A lysine stood out from a strand of the target, an esterase from Turicimonas, in a site that otherwise mixed valines and aromatic rings with scattered charges. The binder was a 119-residue nanobody. Every structure and change in binding described here was predicted by computation, and none was observed experimentally.

Target sequence: MFSDRGLLMNSTTIYIHGFLSSPYSNKGKILEQRHLQRGIPFIAPEIFVGPKKAAEIIIAAVDQVQTDDFCFIGSSLGGFYATWAAEKFSRKAVLLNPAVRPWLFMEDKVGVHYVEQTGDKIVVYPEYEEELKALAVNSLKAPSNYLTILGDKDEVLNWHDGEEFYHGTNVKIVHGADHRLSGFDSLADDVMNFLHGRISR

Starting nanobody: EVQLVESGGGVVQPGGSLRLSCAASGFTISSYVMYWYRQAAGIERELIASIIGDVGIDYVDSVKGRFTISRDNSENTMYLQMNSLRAEDTGLYYCATDEDRGPRLKDVWGQGTLVTVSS

Co-folded model of the target and the binder:
């Protein structure tokens, strides 16, 4: 008999990191610890591949879930993927400074890049532009399933694009916050509350 | 199945030029990123140039302006034109490509061609 029956029935969180980031980023580590502290299953695949293979990795992560109960967290480019996945599977997602139309910048990214935390090599090929377009979501079927967190000092993405596309979702604008969402620990509480409910203490 | 064969190395005086070739078989070079690496004695291999598509050409700072990477898709061959050679350019030069387009796949390497820059 399990000491916490809710563990078997808890929604599994799938974390989808951004371009040239990894599960081992500051946000990834904070989220992993918050899930561990609550006994909630947490899957953070390494996505060091182009968009078509990224979608395959996300589907494989969903297939690892023992129940049909799962949700997504996505950061930056991972927010684009989390939107696609949440629409595909009709699940909740939290989006952290999500990219809306990442293919618009893909030409400038063709070439060799390296993952910040691991040094792993990532090669961006010209066809990745079309692979991103193939995953694009035109509208959200259930806006209440989304928490959209935007930093209004995001130096990488135009946060107004996120505000426009995710209008009607649960939108939180964090004043003074950059692309990395400085001070993420307090935002992590909002993420956990939205996806998994509040802890009574 | 994928093979890379370098040629064109040799002995050259400082300020001289060499052109290295990398003949590829078992895949189409225009569809993949291609690399030049070099390895001086006692040092780890250094990426010095890469080419992908028509727009993805990069160089390490130490060779920029002196080396030119190019390819001939009809010959399935990549080149490295090396001008204004310096003693520091002495080493074993390798061409490479990724085995596939996945994370942490091993690079496919040639056996290397030796370049010696000496007076």
């Amino acid at each position: 008999m399990f000491s916490d029956r809710g563990l078997l029935m808890n929604s599994t969180t799938i974390y989808i990191h951004g371009f040239l980031s990894s599960p081992y980023s500051n946000k990834g580590k904070i989220l992993e610890q918050r899930h561990l502290q609550r006994g909630i299953p947490f899957i953070a695949p390494e996505i060091f591949v182009g968009p078509k293979k990224a979608a395959e990795i996300i589907i494989a992560a969903v297939d690892q879930v023992q129940t049909d109960d799962f949700c997504f967290i996505g950061s930056s480019l991972g927010g684009f993927y989390a939107t696609w996945a949440a629409e595909k599977f009709s699940r909740k997602a939290v989006l952290l400074n999500p990219a809306v139309r990442p293919w618009l910048f893909m030409e400038d990214k063709v070439g060799v890049h390296y993952v910040e935390q691991t040094g792993d090599k990532i090669v961006v090929y010209p066809e990745y532009e079309e692979e991103l377009k193939a995953l694009a979501v035109n509208s959200l079927k259930a806006p209440s399933n989304y928490l959209t967190i935007l930093g209004d000092k995001d130096e990488v993405l135009n946060w107004h694009d996120g505000e426009e596309f995710y209008h009607g979702t649960n939108v939180k604008i964090v004043h003074g916050a950059d692309h990395r969402l400085s001070g993420f620990d307090s935002l992590a509480d909002d993420v956990m509350n939205f996806l998994h409910g509040r802890i009574s203490r | 199945e994928v093979q890379l064969v370098e040629s064109g190395g040799g002995v050259v005086q400082p300020g001289g030029s060499l052109r290295l070739s990398c003949a590829a078989s078992g895949f189409t070079i225009s569809s993949y990123v291609m690399y030049w690496y070099r390895q001086a004695a006692g040092i780890e291999r250094e990426l010095i140039a890469s080419i992908i598509g028509d727009v993805g050409i990069d160089y390490v700072d130490s060779v920029k302006g002196r080396f030119t990477i190019s390819r001939d898709n009809s010959e399935n061959t990549m080149y490295l034109q090396m001008n204004s050679l310096r003693a520091e350019d002495t080493g074993l030069y390798y061409c490479a490509t990724d085995e596939d387009r996945g994370p942490r796949l091993k690079d496919v390497w040639g056996q290397g061609t030796l370049v010696t820059v000496s007076s």

Numbering is sequential along each chain and follows no antibody scheme. At the start, that lysine, Lys121, was held by the binder's Tyr35, Asp98 and Asp107. Each mutant was made from the baseline, meaning the best design up to that point, and compared with it.

## Position 33

Replacing valine 33 with threonine in CDR1 greatly reduced predicted binding. The valine had rested against the target's Val123 and Tyr125, whereas the mutant could not be placed reliably on the target. Threonine is nearly the same shape, so the likely cost was a hydroxyl in a hydrophobic contact.

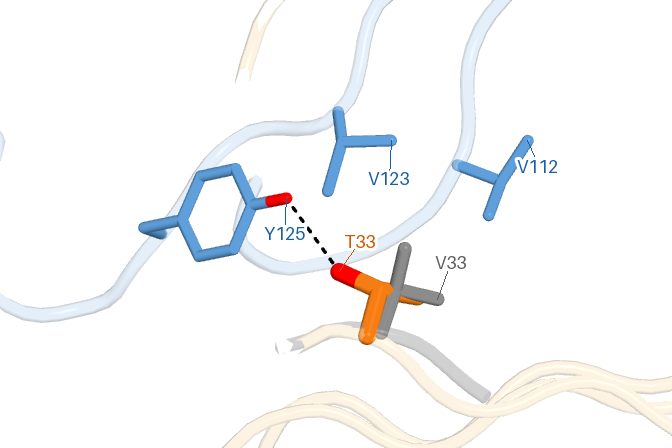
Valine 33 to threonine, with the old side chain in gray, the new in orange, and target residues Val112, Val123 and Tyr125 in blue. These views use one predicted model apiece and draw its polar contacts as dashes; the text counts only contacts that most of the models share.

## Positions 55 and 107

Valine 55 to arginine in CDR2, together with aspartate 107 to leucine in CDR3, reduced predicted binding. Val55 had touched the target's Val110, and Asp107 had formed a salt bridge with its Lys121. No dependable complex emerged. Losing the charge pair was a plausible cause, though neither replacement was tested alone.

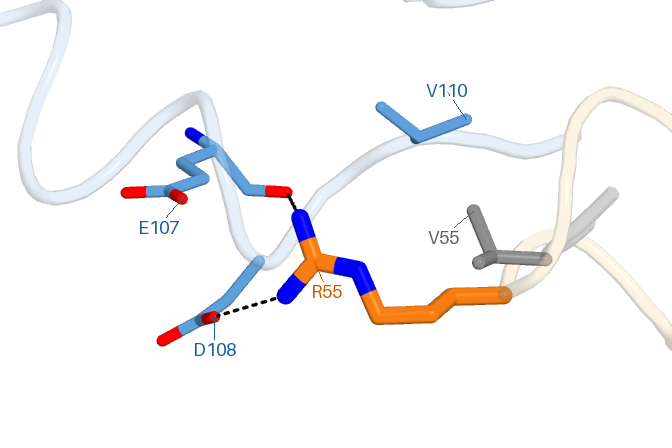
Valine 55 to arginine, with target residues Glu107, Asp108 and Val110.

## Position 104

With arginine 104 to serine in CDR3, predicted binding was reduced. The arginine had bridged the target's Glu46 and Asp120, which a short, neutral serine presumably could not do. The mutant's placement was too uncertain to confirm this.

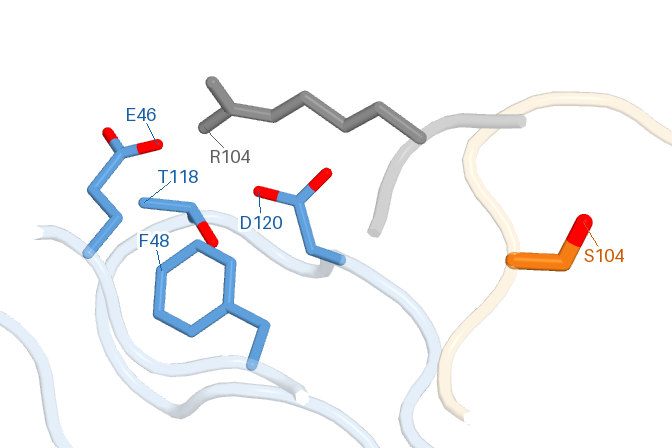
Arginine 104 to serine, laid onto the baseline pose, with target residues Glu46, Phe48 and Asp120.

## Position 98

Aspartate 98 to glutamate in CDR3 left predicted binding essentially unchanged, and Asp98 stayed. The salt bridge to the target's Lys121 gave way to a glancing contact with its Val123. That bridge seemed dispensable, perhaps because the lysine had other partners.

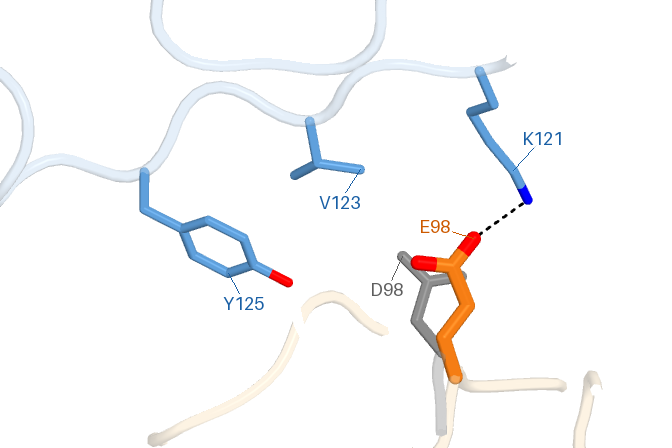
Aspartate 98 to glutamate, with target residues Lys121, Val123 and Tyr125.

## Positions 32 and 56

This mutant combined tyrosine 32 to lysine in CDR1 with glycine 56 to tyrosine in CDR2. Predicted binding improved, and both entered the baseline.

Position 32 only grazed the target's Tyr125, before and after. Gly56 had hardly reached the target's Val110, but the new ring lay against both Val110 and Pro126. Elsewhere, binder Ile52 gained contact with target Gly111, binder Arg101 left target Tyr125 and Glu127, and binder Pro103 lost its packing against target Phe48. Covering more hydrophobic surface offered one explanation, but this mutant could not divide the credit.

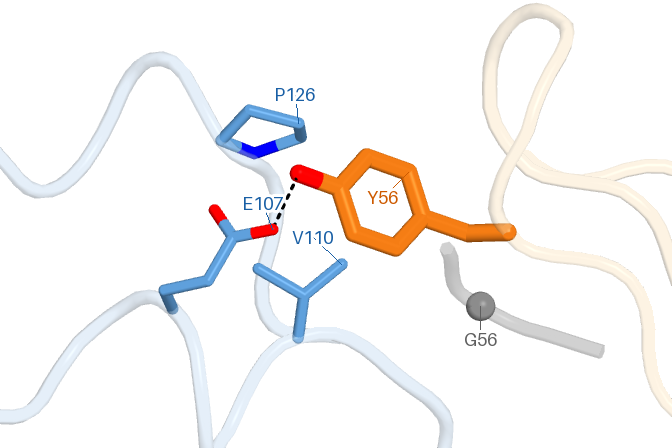
Glycine 56 to tyrosine, with target residues Glu107, Val110 and Pro126.

## Valine at 103

After proline 103 to valine in CDR3, predicted binding was about the same, so the baseline stood. Both residues leaned on the target's Glu46, but valine lacked proline's backbone hydrogen bond to its Phe48. Binder Ile52 picked up target Val110, while binder Arg104 lost packing against target Asp120. These shifts may have roughly cancelled.

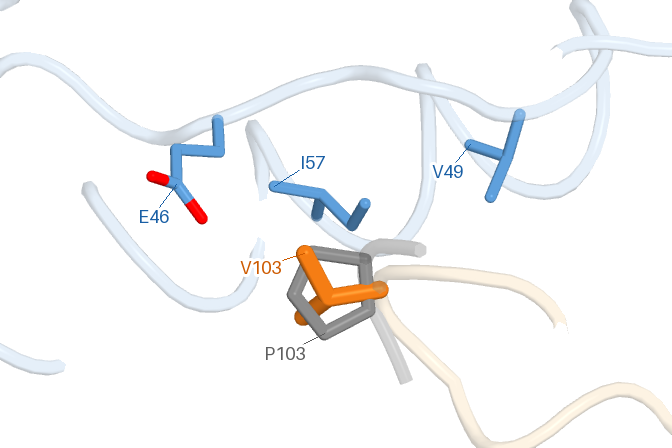
Proline 103 to valine, with target residues Glu46, Val49 and Ile57.

## Serine at 103

Proline 103 to serine improved predicted binding and was carried forward. Serine kept the backbone hydrogen bond to the target's Phe48 but gave up packing against its Glu46, and binder Arg104 again lost packing against target Asp120. These contacts did not explain the gain. Possibly a small, flexible residue let the loop make that bond with less strain.

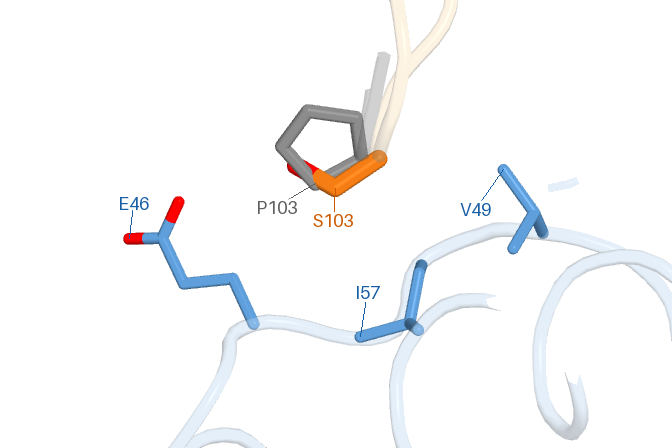
Proline 103 to serine, with target residues Glu46, Val49 and Ile57.

## Positions 55 and 103

Pairing valine 55 to lysine with serine 103 to proline reduced predicted binding. Val55 by now had no stable partner, and Lys55 formed a salt bridge with the target's Glu107. Proline sat against the target's Phe48 and Val49 but lacked serine's backbone hydrogen bond. Among other shifts, binder Asp100 lost a salt bridge to target Lys53. Given the previous mutant, proline was the natural suspect.

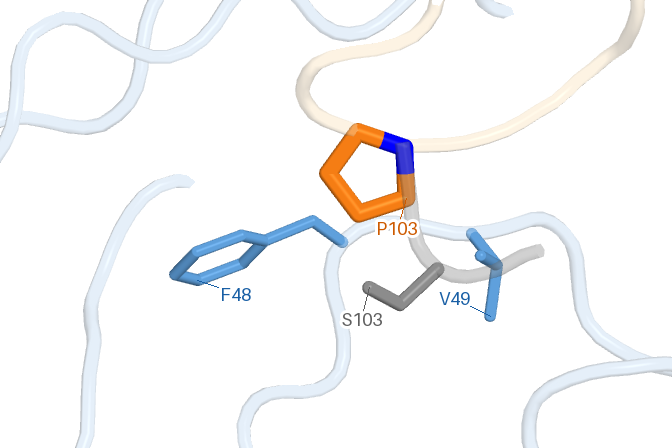
Serine 103 to proline, with the old binder laid onto the new pose beside target residues Phe48 and Val49.

## Position 55

On its own, valine 55 to lysine left predicted binding effectively unchanged and was not kept. The lysine merely brushed the target's Glu107, as might be expected at a tolerant edge of the interface. This strengthened the case against proline in the preceding pair.

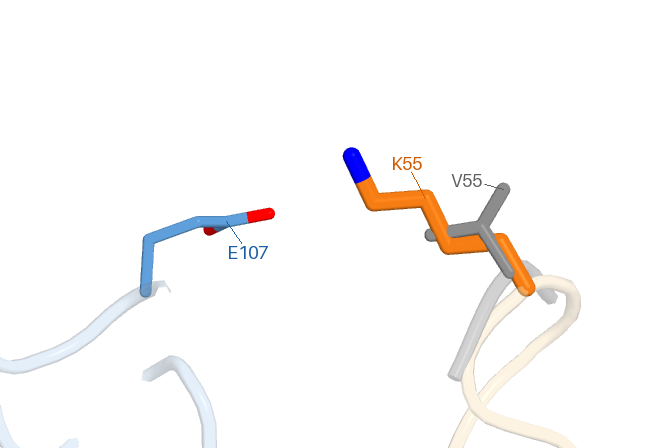
Valine 55 to lysine, with target residue Glu107.

## Position 35

Tyrosine 35 to lysine in CDR1 brought a large reduction in predicted binding. The tyrosine had lain against the target's Val112 and Lys121 and hydrogen-bonded to the latter. The replacement removed those contacts and put a positive charge beside Lys121, probably adding repulsion to the loss.

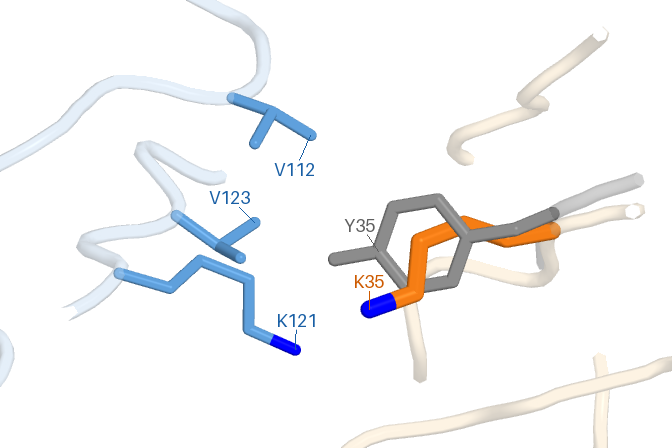
Tyrosine 35 to lysine, with target residues Val112, Lys121 and Val123.

## Position 32

The reversal of lysine 32 to tyrosine reduced predicted binding. Lys32 therefore mattered in this baseline, although either residue only skimmed the target's Tyr125. The effect may have been indirect: the binder's Tyr35, Tyr56 and Ser103 lost interactions with the target's Val112, Pro126 and Phe48, respectively, even as binder Arg101 regained its original partners.

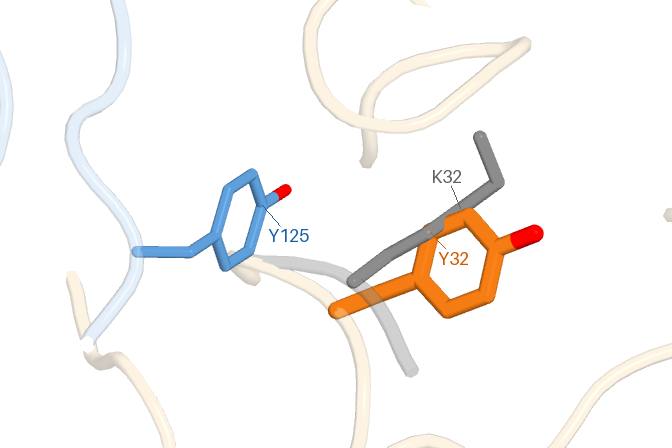
Lysine 32 to tyrosine, with target residue Tyr125.

## Position 52

Shortening isoleucine 52 to valine in CDR2 reduced predicted binding. Isoleucine had spanned the target's Gly111, Tyr125 and Pro126, while valine reached only Tyr125. The extra carbon apparently helped fill this largely nonpolar patch.

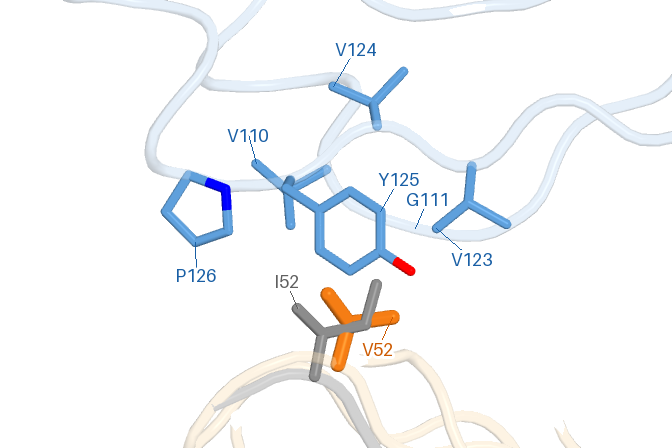
Isoleucine 52 to valine, with target residues including Gly111, Tyr125 and Pro126.

## Position 105

With leucine 105 to proline in CDR3, predicted binding improved, making this the new baseline. Leucine had touched the target's Val123, whereas proline made no lasting contact. However, binder Arg101 recovered target Tyr125 and the salt bridge to Glu127, and binder Arg104 settled against target Asp120. In exchange, the binder's Val33, Tyr35 and Asp100 gave up interactions, including Asp100's bridge to target Lys53. Proline restricts the backbone, so it may have acted by shaping the loop.

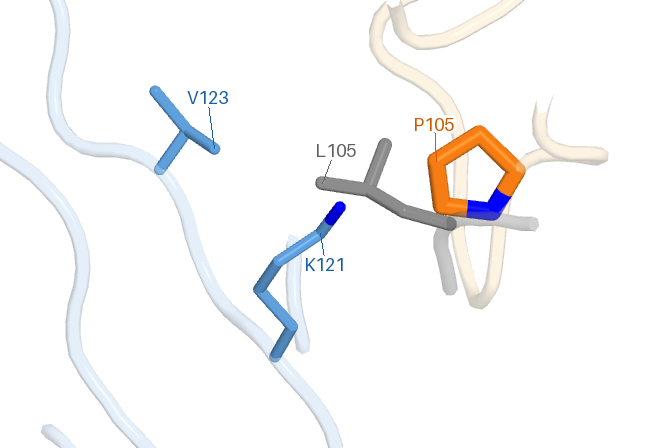
Leucine 105 to proline, with target residues Lys121 and Val123.

## Positions 53 and 101

Glycine 53 to asparagine in CDR2 came with arginine 101 to valine in CDR3, and predicted binding was reduced. Asn53 just reached the target's Pro126, where glycine had lacked a partner. Val101 still met the target's Tyr125 but could not pair with its Glu127, and binder Asp98 lost its bridge to target Lys121. New hydrogen bonds elsewhere apparently did not compensate, though neither replacement could be singled out.

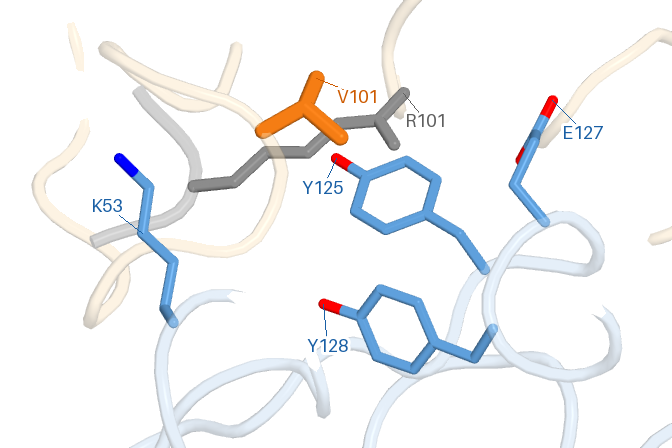
Arginine 101 to valine, with target residues Lys53, Tyr125, Glu127 and Tyr128.

## Positions 58 and 101

Combining aspartate 58 to glutamate in CDR2 with arginine 101 to valine reduced predicted binding. Asp58 had lightly touched the target's Gly111 and Val112, and neither new residue held a consistent contact. As in the previous mutant, the salt bridge to target Glu127 was gone, which suggested a role for Arg101 without isolating it.

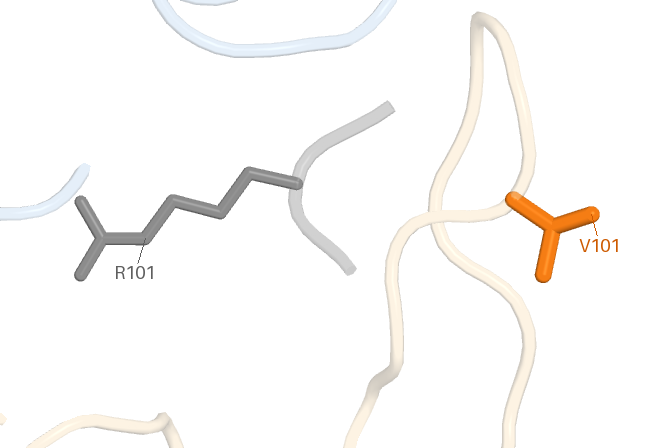
Arginine 101 to valine, with the old binder laid onto the new pose and no target residue near enough to draw.

## Position 100

Lengthening aspartate 100 to glutamate in CDR3 reduced predicted binding. Aspartate had no regular partner in this baseline, while glutamate reached the target's Val49 and formed a salt bridge with its Lys53. Its neighbor Arg101, however, let go of the target's Tyr125 and Glu127. Despite gains elsewhere, the new contacts seemed to come at the expense of a more favorable loop arrangement.

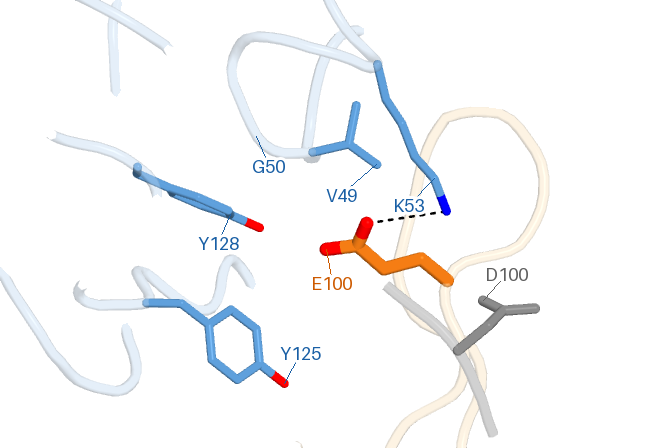
Aspartate 100 to glutamate, with target residues including Val49, Lys53 and Tyr125.

## Positions 35 and 101

For tyrosine 35 to glutamate with arginine 101 to tyrosine, predicted binding was sharply reduced. The old residues had engaged the target's Lys121 and its Tyr125 and Glu127, respectively, and the mutant gave no trustworthy pose. Glutamate might have paired with the lysine, but any such attraction apparently could not offset losing both original side chains.

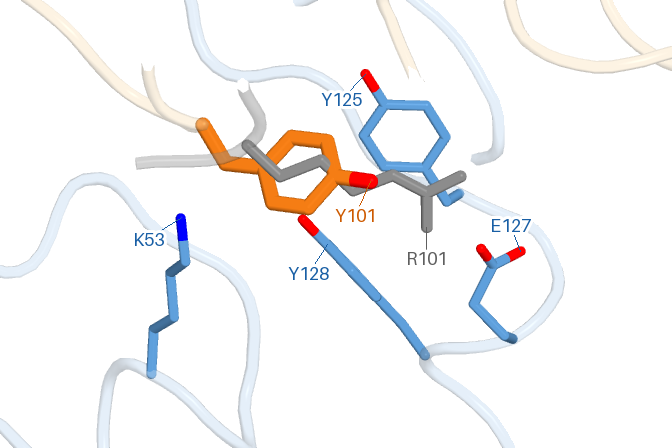
Arginine 101 to tyrosine, with target residues Lys53, Tyr125, Glu127 and Tyr128.

## What the predictions favored

The best design carried tyrosine 32 to lysine, glycine 56 to tyrosine, proline 103 to serine and leucine 105 to proline. Its predicted binding was greatly improved over the start, and its interface was modelled with confidence.

Final nanobody: EVQLVESGGGVVQPGGSLRLSCAASGFTISSKVMYWYRQAAGIERELIASIIGDVYIDYVDSVKGRFTISRDNSENTMYLQMNSLRAEDTGLYYCATDEDRGSRPKDVWGQGTLVTVSS

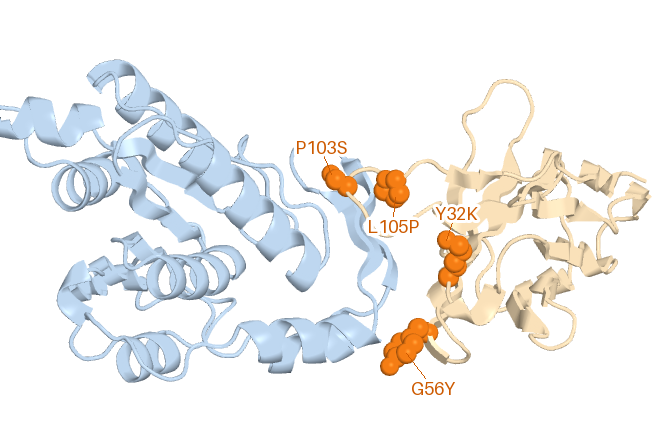
The final complex, with the target in pale blue, the binder in pale orange and the side chains that differ from the start as orange spheres.

The predictions favored a binder that surrounded the target's Lys121 with a tyrosine at 35 and nearby carboxylates, although the bridge from Asp98 could be spared. The target's nonpolar surface, from Val110 and Gly111 across to Val123, Tyr125 and Pro126, suited valine at binder position 33 and isoleucine at 52. Tyr56 extended that cover and hydrogen-bonded to target Glu107, but its own contribution was never isolated.

In CDR3, the models preferred Arg104 facing the target's Glu46 and Asp120 and, less certainly, Arg101 facing its Glu127. They also favored Lys32, Ser103 and Pro105 in the binder, perhaps for their effects on loop shape. The things to avoid were a polar group at 33, a shorter side chain at 52, a charge in place of the ring at 35, and new contacts that displaced a better arrangement of the loop.